Side-chain edits in a minibinder against synaptotagmin-like protein 2

Target, synaptotagmin-like protein 2: MDSSFCLPSPIGIFGCSIAKRGLAVGFHFLSFFSITGKKLPTTGEVHIWVKECLDLPLLRGSHLNSFVKCTILPDTSRKSRQKTRAVGKTASPVFNHTMVYDGFRPEDLTEACVELTVWDHYKLTNQFLGGLRIGFGTGKSYGTEVDWMDSTPEEVALWEKMVNSPNTWIEATLPLRMLLIAKISK

Starting 63-residue minibinder: MKIKDIKDLEELKKELGLTDELFELFKSEYKGGGESKLREALEEHIEDDKHVDDIIKVFVANQ

The site centres on target residues Lys123 to Gln127, where a loop runs into a strand, with Lys69, Lys83, Trp119 and Lys183 nearby. The binder approaches with the end of helix 1, the start of helix 4 and adjoining loops. All structures and outcomes here are computed, and none is measured.

The first mutant combines L16V, L18M, E29Q and H51Y. Binder Leu16 (helix 1) and His51 (helix 4) rest against target Leu124, loop residue Leu18 meets target Thr125, and Glu29 (helix 2) has no partner. Predicted engagement of the target intensifies, and this becomes the running best. Val16 and Tyr51 both contact Leu124, Val16 adds a backbone hydrogen bond to it, and Met18 only grazes the target. Better enclosure of the nonpolar leucine may help, but no edit is isolated.

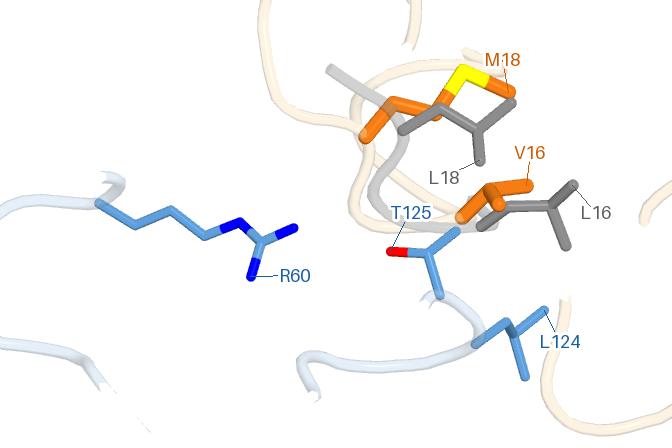
L16V and L18M near target Arg60, Leu124 and Thr125, with old side chains gray, new ones orange and target residues blue. Dashes in these pictures mark polar contacts in a single prediction; the text follows the consensus of the predictions, so the two can differ.

E47D changes a binder loop residue that touches target His121 and hydrogen-bonds to Leu124 and Asn126. With the running best as the baseline, E47D raises predicted affinity and is kept. Asp47 retains the Asn126 bond and forms salt bridges with target Lys69 and Lys83. The shorter side chain probably positions its negative charge better between them.

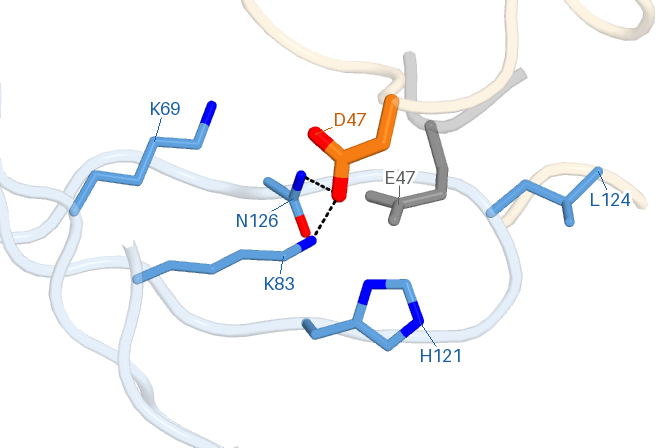
E47D with target Lys69, Lys83, His121, Leu124 and Asn126.

The next mutant carries T19Y, H45T and D47I. Binder Thr19, in a loop, hydrogen-bonds to target Gln127, His45 (helix 3) to the Asn126 backbone, and Asp47 pairs with the lysines. The computed verdict is greatly reduced binding. No reliable placement emerges, so losing these polar interactions is only a plausible cause.

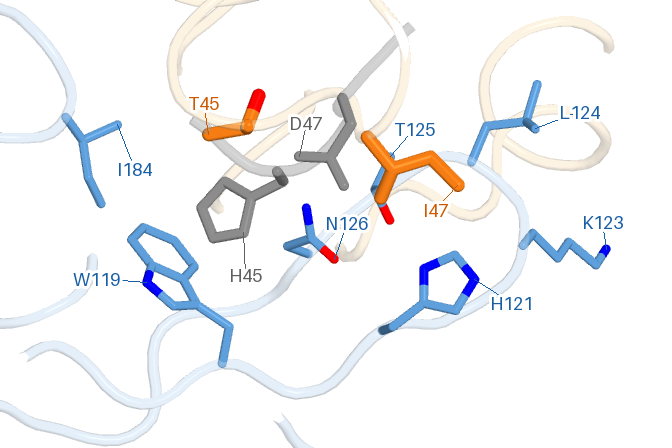
D47I and H45T near target Trp119, Leu124 and Asn126.

E21S, K37A, I46V and D47E follow. Binder Glu21 (helix 2) brushes target Gln127, Lys37 (helix 3) is free, loop residue Ile46 rests on Thr125, and Asp47 bridges the lysines. The variant is predicted to bind less strongly. Val46 makes only faint contact, and Glu47 pairs with Lys83 but not Lys69. This agrees with the earlier preference for aspartate, although the smaller valine may contribute.

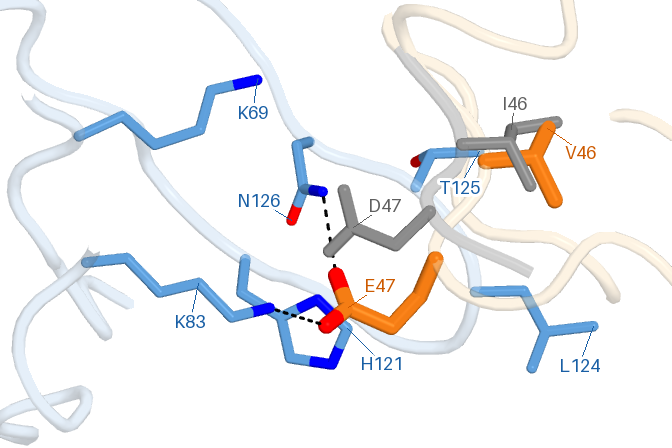
D47E and I46V with target Lys69, Lys83, Thr125 and Asn126.

I3F, T19W, L22K and D47A alter binder Ile3, a loop residue against target Leu124; Thr19 and Leu22 (helix 2), both at Gln127; and the charge-paired Asp47. Modelled engagement wanes sharply. The binder shifts, Lys22 finds no partner, and Ala47 keeps only a backbone bond to Leu124. Phe3 and Trp19 still touch the target, but apparently cannot offset the lost polar interactions.

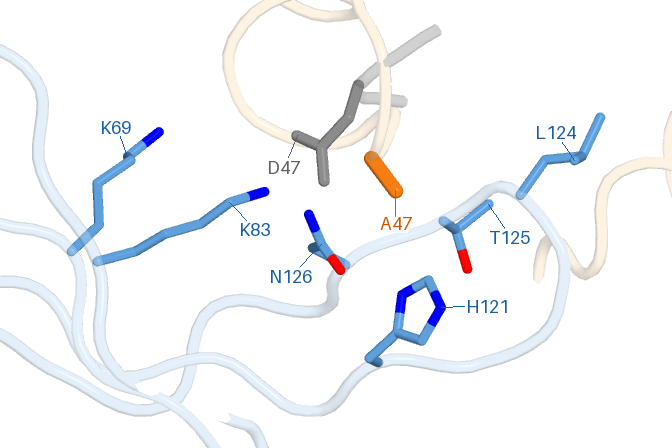
D47A with target Lys69, Lys83 and Asn126.

Another mutant combines M1L, K14R, L22V and Y51F. Binder Met1 grazes target Leu124, Lys14 (helix 1) makes a backbone hydrogen bond with Lys123, Leu22 meets Gln127, and Tyr51 meets Leu124. Against the running best, these edits lower predicted affinity. Arg14 and Phe51 preserve their contacts, but Leu1 loses touch and Val22 hardly reaches the target. Binder Gly17 and His45 lose hydrogen bonds while Val16 gains some to Thr125, suggesting a slightly altered fit.

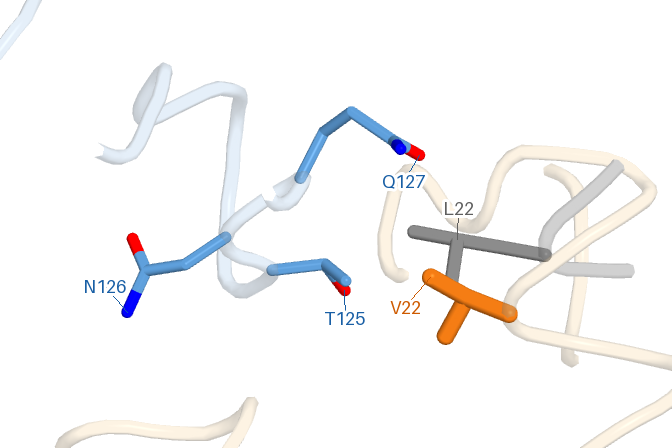
L22V beside target Thr125, Asn126 and Gln127.

E21K, E44K, H45I and I46P come next. Binder Glu21 skims target Gln127, Glu44 (helix 3) skims Lys69 and Trp119, His45 bonds to Asn126, and Ile46 lies against Thr125. The predicted verdict is much weaker binding, with no dependable arrangement of the complex. Added positive charge may be repelled by this lysine-rich site, and proline may distort the backbone beside His45.

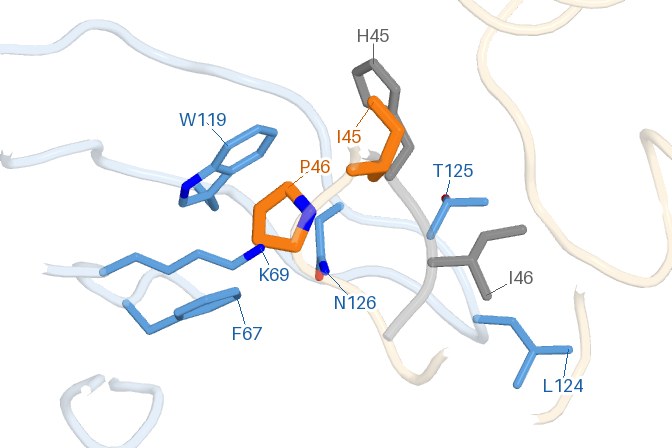
H45I and I46P laid onto the earlier design's pose, near target Trp119, Thr125 and Asn126.

I3V, E21Q, L22R and E44Q change the binder's contacts with target Leu124 (Ile3) and Gln127 (Leu22), along with those two lightly engaged glutamates. The variant is expected to bind less strongly. Val3 scarcely reaches Leu124, Gln21 and Arg22 lack partners, Gln44 stays peripheral, and binder Thr19 loses its Gln127 bond. Thinner packing and lost negative charge are both plausible causes.

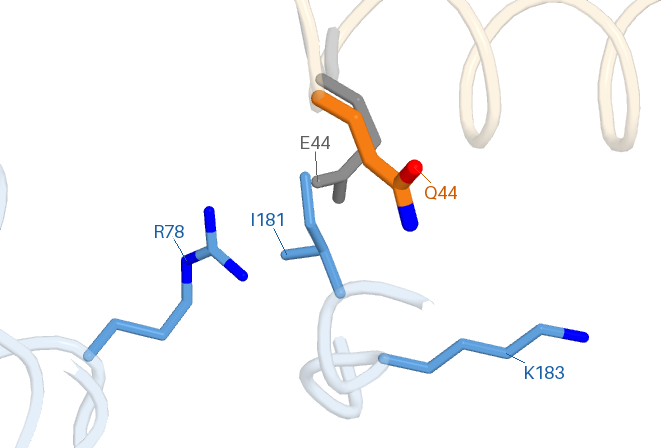
E44Q near target Arg78, Ile181 and Lys183.

In the mutant with K4A, V16A and E43Q, only binder Val16 has a prior partner, target Leu124; Lys4 (loop) and Glu43 (helix 3) have none. Computed engagement intensifies, making this the running best. Ala16 still touches Leu124 and makes backbone hydrogen bonds with both it and Thr125. Elsewhere, binder Glu44 now pairs with target Lys183 and His45 meets Trp119, while Asp47 keeps Lys83 but not Lys69. Alanine may let the backbones settle closer, though it is not tested alone and Val16 made similar bonds in a weaker mutant.

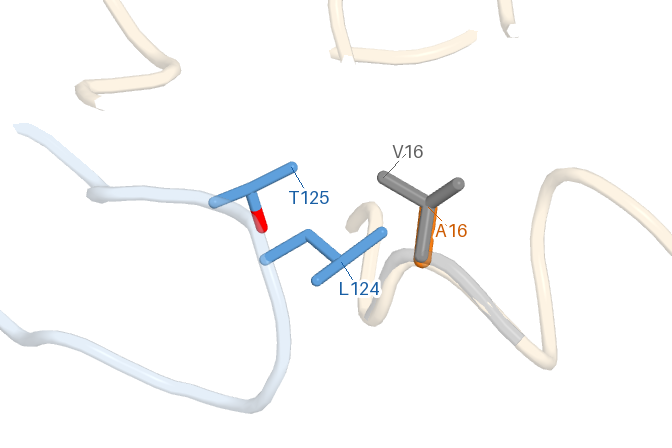
V16A against target Leu124 and Thr125.

G17D, E44L, H45I and I46M replace binder Gly17, a loop residue whose backbone bonds to target Thr125, together with the residues contacting Lys183, Asn126 and Thr125 from positions 44 to 46. Relative to the running best, predicted affinity falls steeply. The complex has no trustworthy geometry. Leucine cannot form the salt bridge, and aspartate may crowd the space around glycine, but the causes cannot be separated.

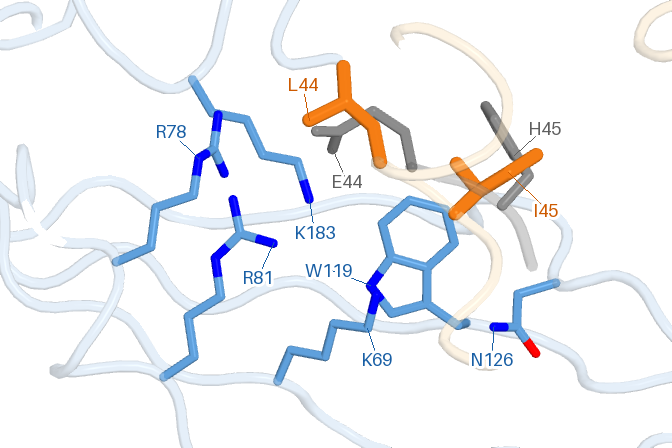
H45I and E44L laid onto the earlier design's pose, near target Trp119, Asn126 and Lys183.

L25Q (helix 2), D53S and I55M (both helix 4) affect binder residues with no lasting target contact. The modelled verdict is essentially unchanged binding, and the running best stands. Met55 reaches target Leu124 while binder His45 leaves Trp119, so an added contact need not bring a net gain.

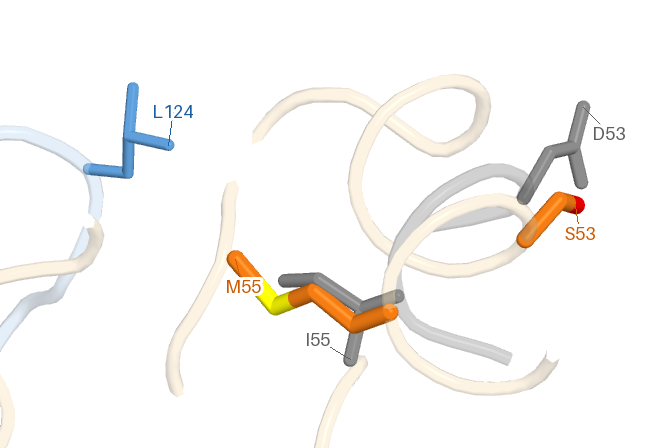
I55M and D53S with target Leu124.

K13A removes a helix 1 lysine of the binder that has no partner. The variant is predicted to bind about as strongly and is not kept. Ala13 is also out of contact, which probably explains the tolerance.

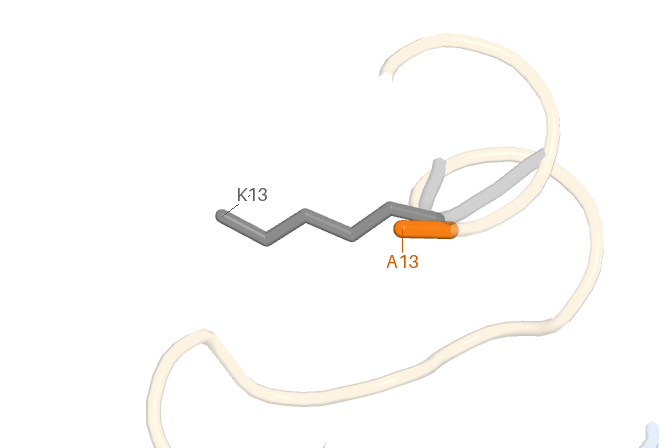
K13A, with the old binder laid onto the new pose and no target residue close enough to draw.

K14L, E21A and E44R alter the binder's backbone contact with target Lys123, its light touch on Gln127 and its salt bridge with Lys183, respectively. Predicted engagement wanes drastically, and no credible placement is found. Arginine would face a like charge at Lys183, a likely contributor.

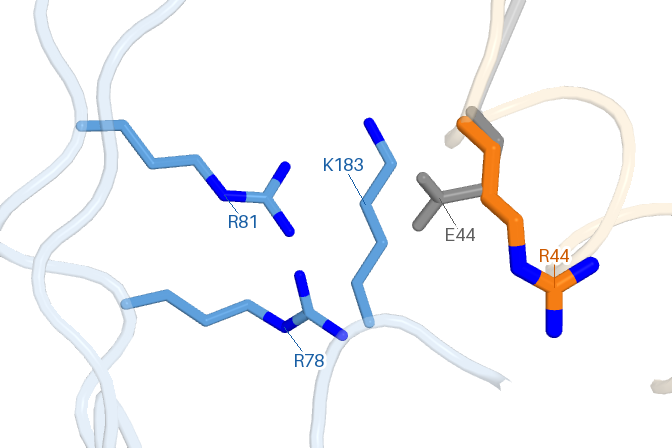
E44R laid onto the earlier design's pose, near target Arg78, Arg81 and Lys183.

E15D, I46V, D47Y and Y51H change binder Glu15 (helix 1), which brushes target Lys123 and Leu124; Ile46 at Thr125; Asp47 at Lys83 and Asn126; and Tyr51 at Leu124. From the running best, computed affinity drops markedly. Tyr47 lies against target Phe67, His121 and Asn126 but cannot form a salt bridge. His51 still meets Leu124, Val46 loosens, and binder Thr19 leaves Gln127. Aromatic packing seems a poor substitute for the charge pair.

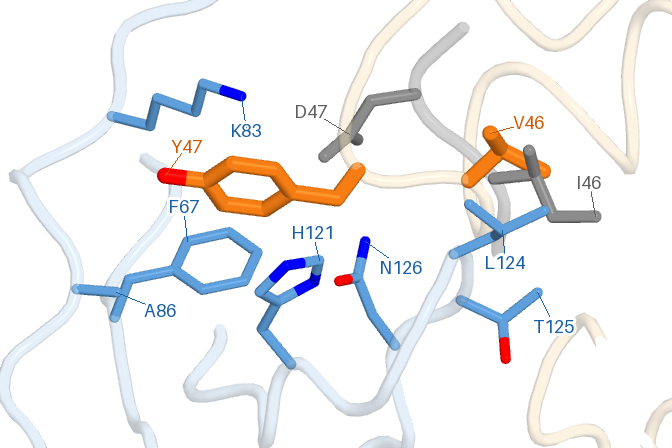
D47Y and I46V with target Phe67, Lys83, His121, Thr125 and Asn126.

E21Q, E44S, D47L and Y51W alter binder Glu21 near target Gln127, the acids paired with Lys183 and Lys83, and Tyr51 at Leu124. The predicted verdict is greatly reduced binding. Trp51 maintains its contact, but Leu47 merely rests on target His121, and Gln21 and Ser44 make only glancing contacts. Losing the salt bridges is the likeliest reason.

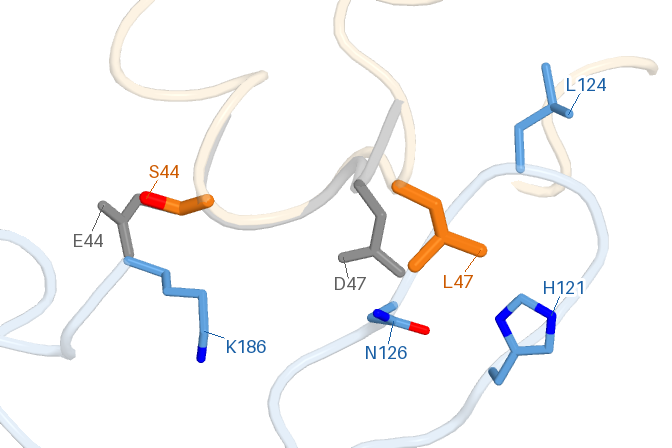
D47L and E44S, with the old binder laid onto the new pose, near target His121, Asn126 and Lys186.

The best design overall carries K4A, L16A, L18M, E29Q, E43Q, E47D and H51Y. It is predicted to bind far better than the start, with a confidently modelled interface.

Final sequence: MKIADIKDLEELKKEAGMTDELFELFKSQYKGGGESKLREALQEHIDDDKYVDDIIKVFVANQ

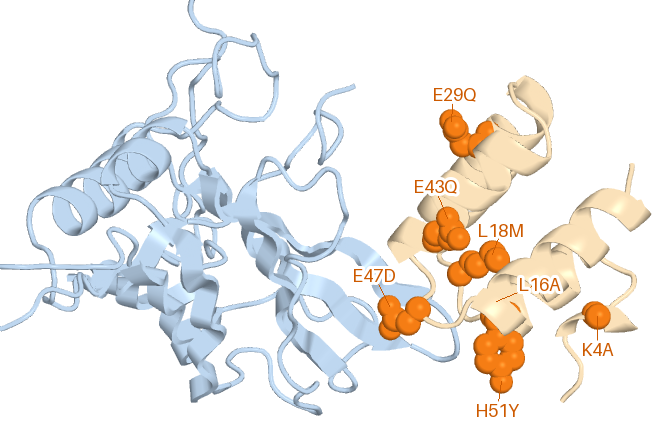
The final complex, with the target pale blue, the binder pale orange and side chains that differ from the start as orange spheres.

The predictions favor a binder that hydrogen-bonds along the target's Lys123 to Gln127 stretch and offers acids to the flanking lysines. Aspartate at binder position 47, facing Lys83 and Asn126, has the most direct support; the other preferences rest on combined edits. These are Glu44 opposite Lys183, small residues at 16 and 17 beside the target backbone, Thr19 at Gln127 and His45 at Asn126. Nonpolar contact comes from Ile3 and Tyr51 around Leu124, and Leu22 and Ile46 at Thr125. The predictions argue against uncharged residues at 47, positive charge at 22 or 44, shorter side chains at 3, 22 or 46, and replacing His45.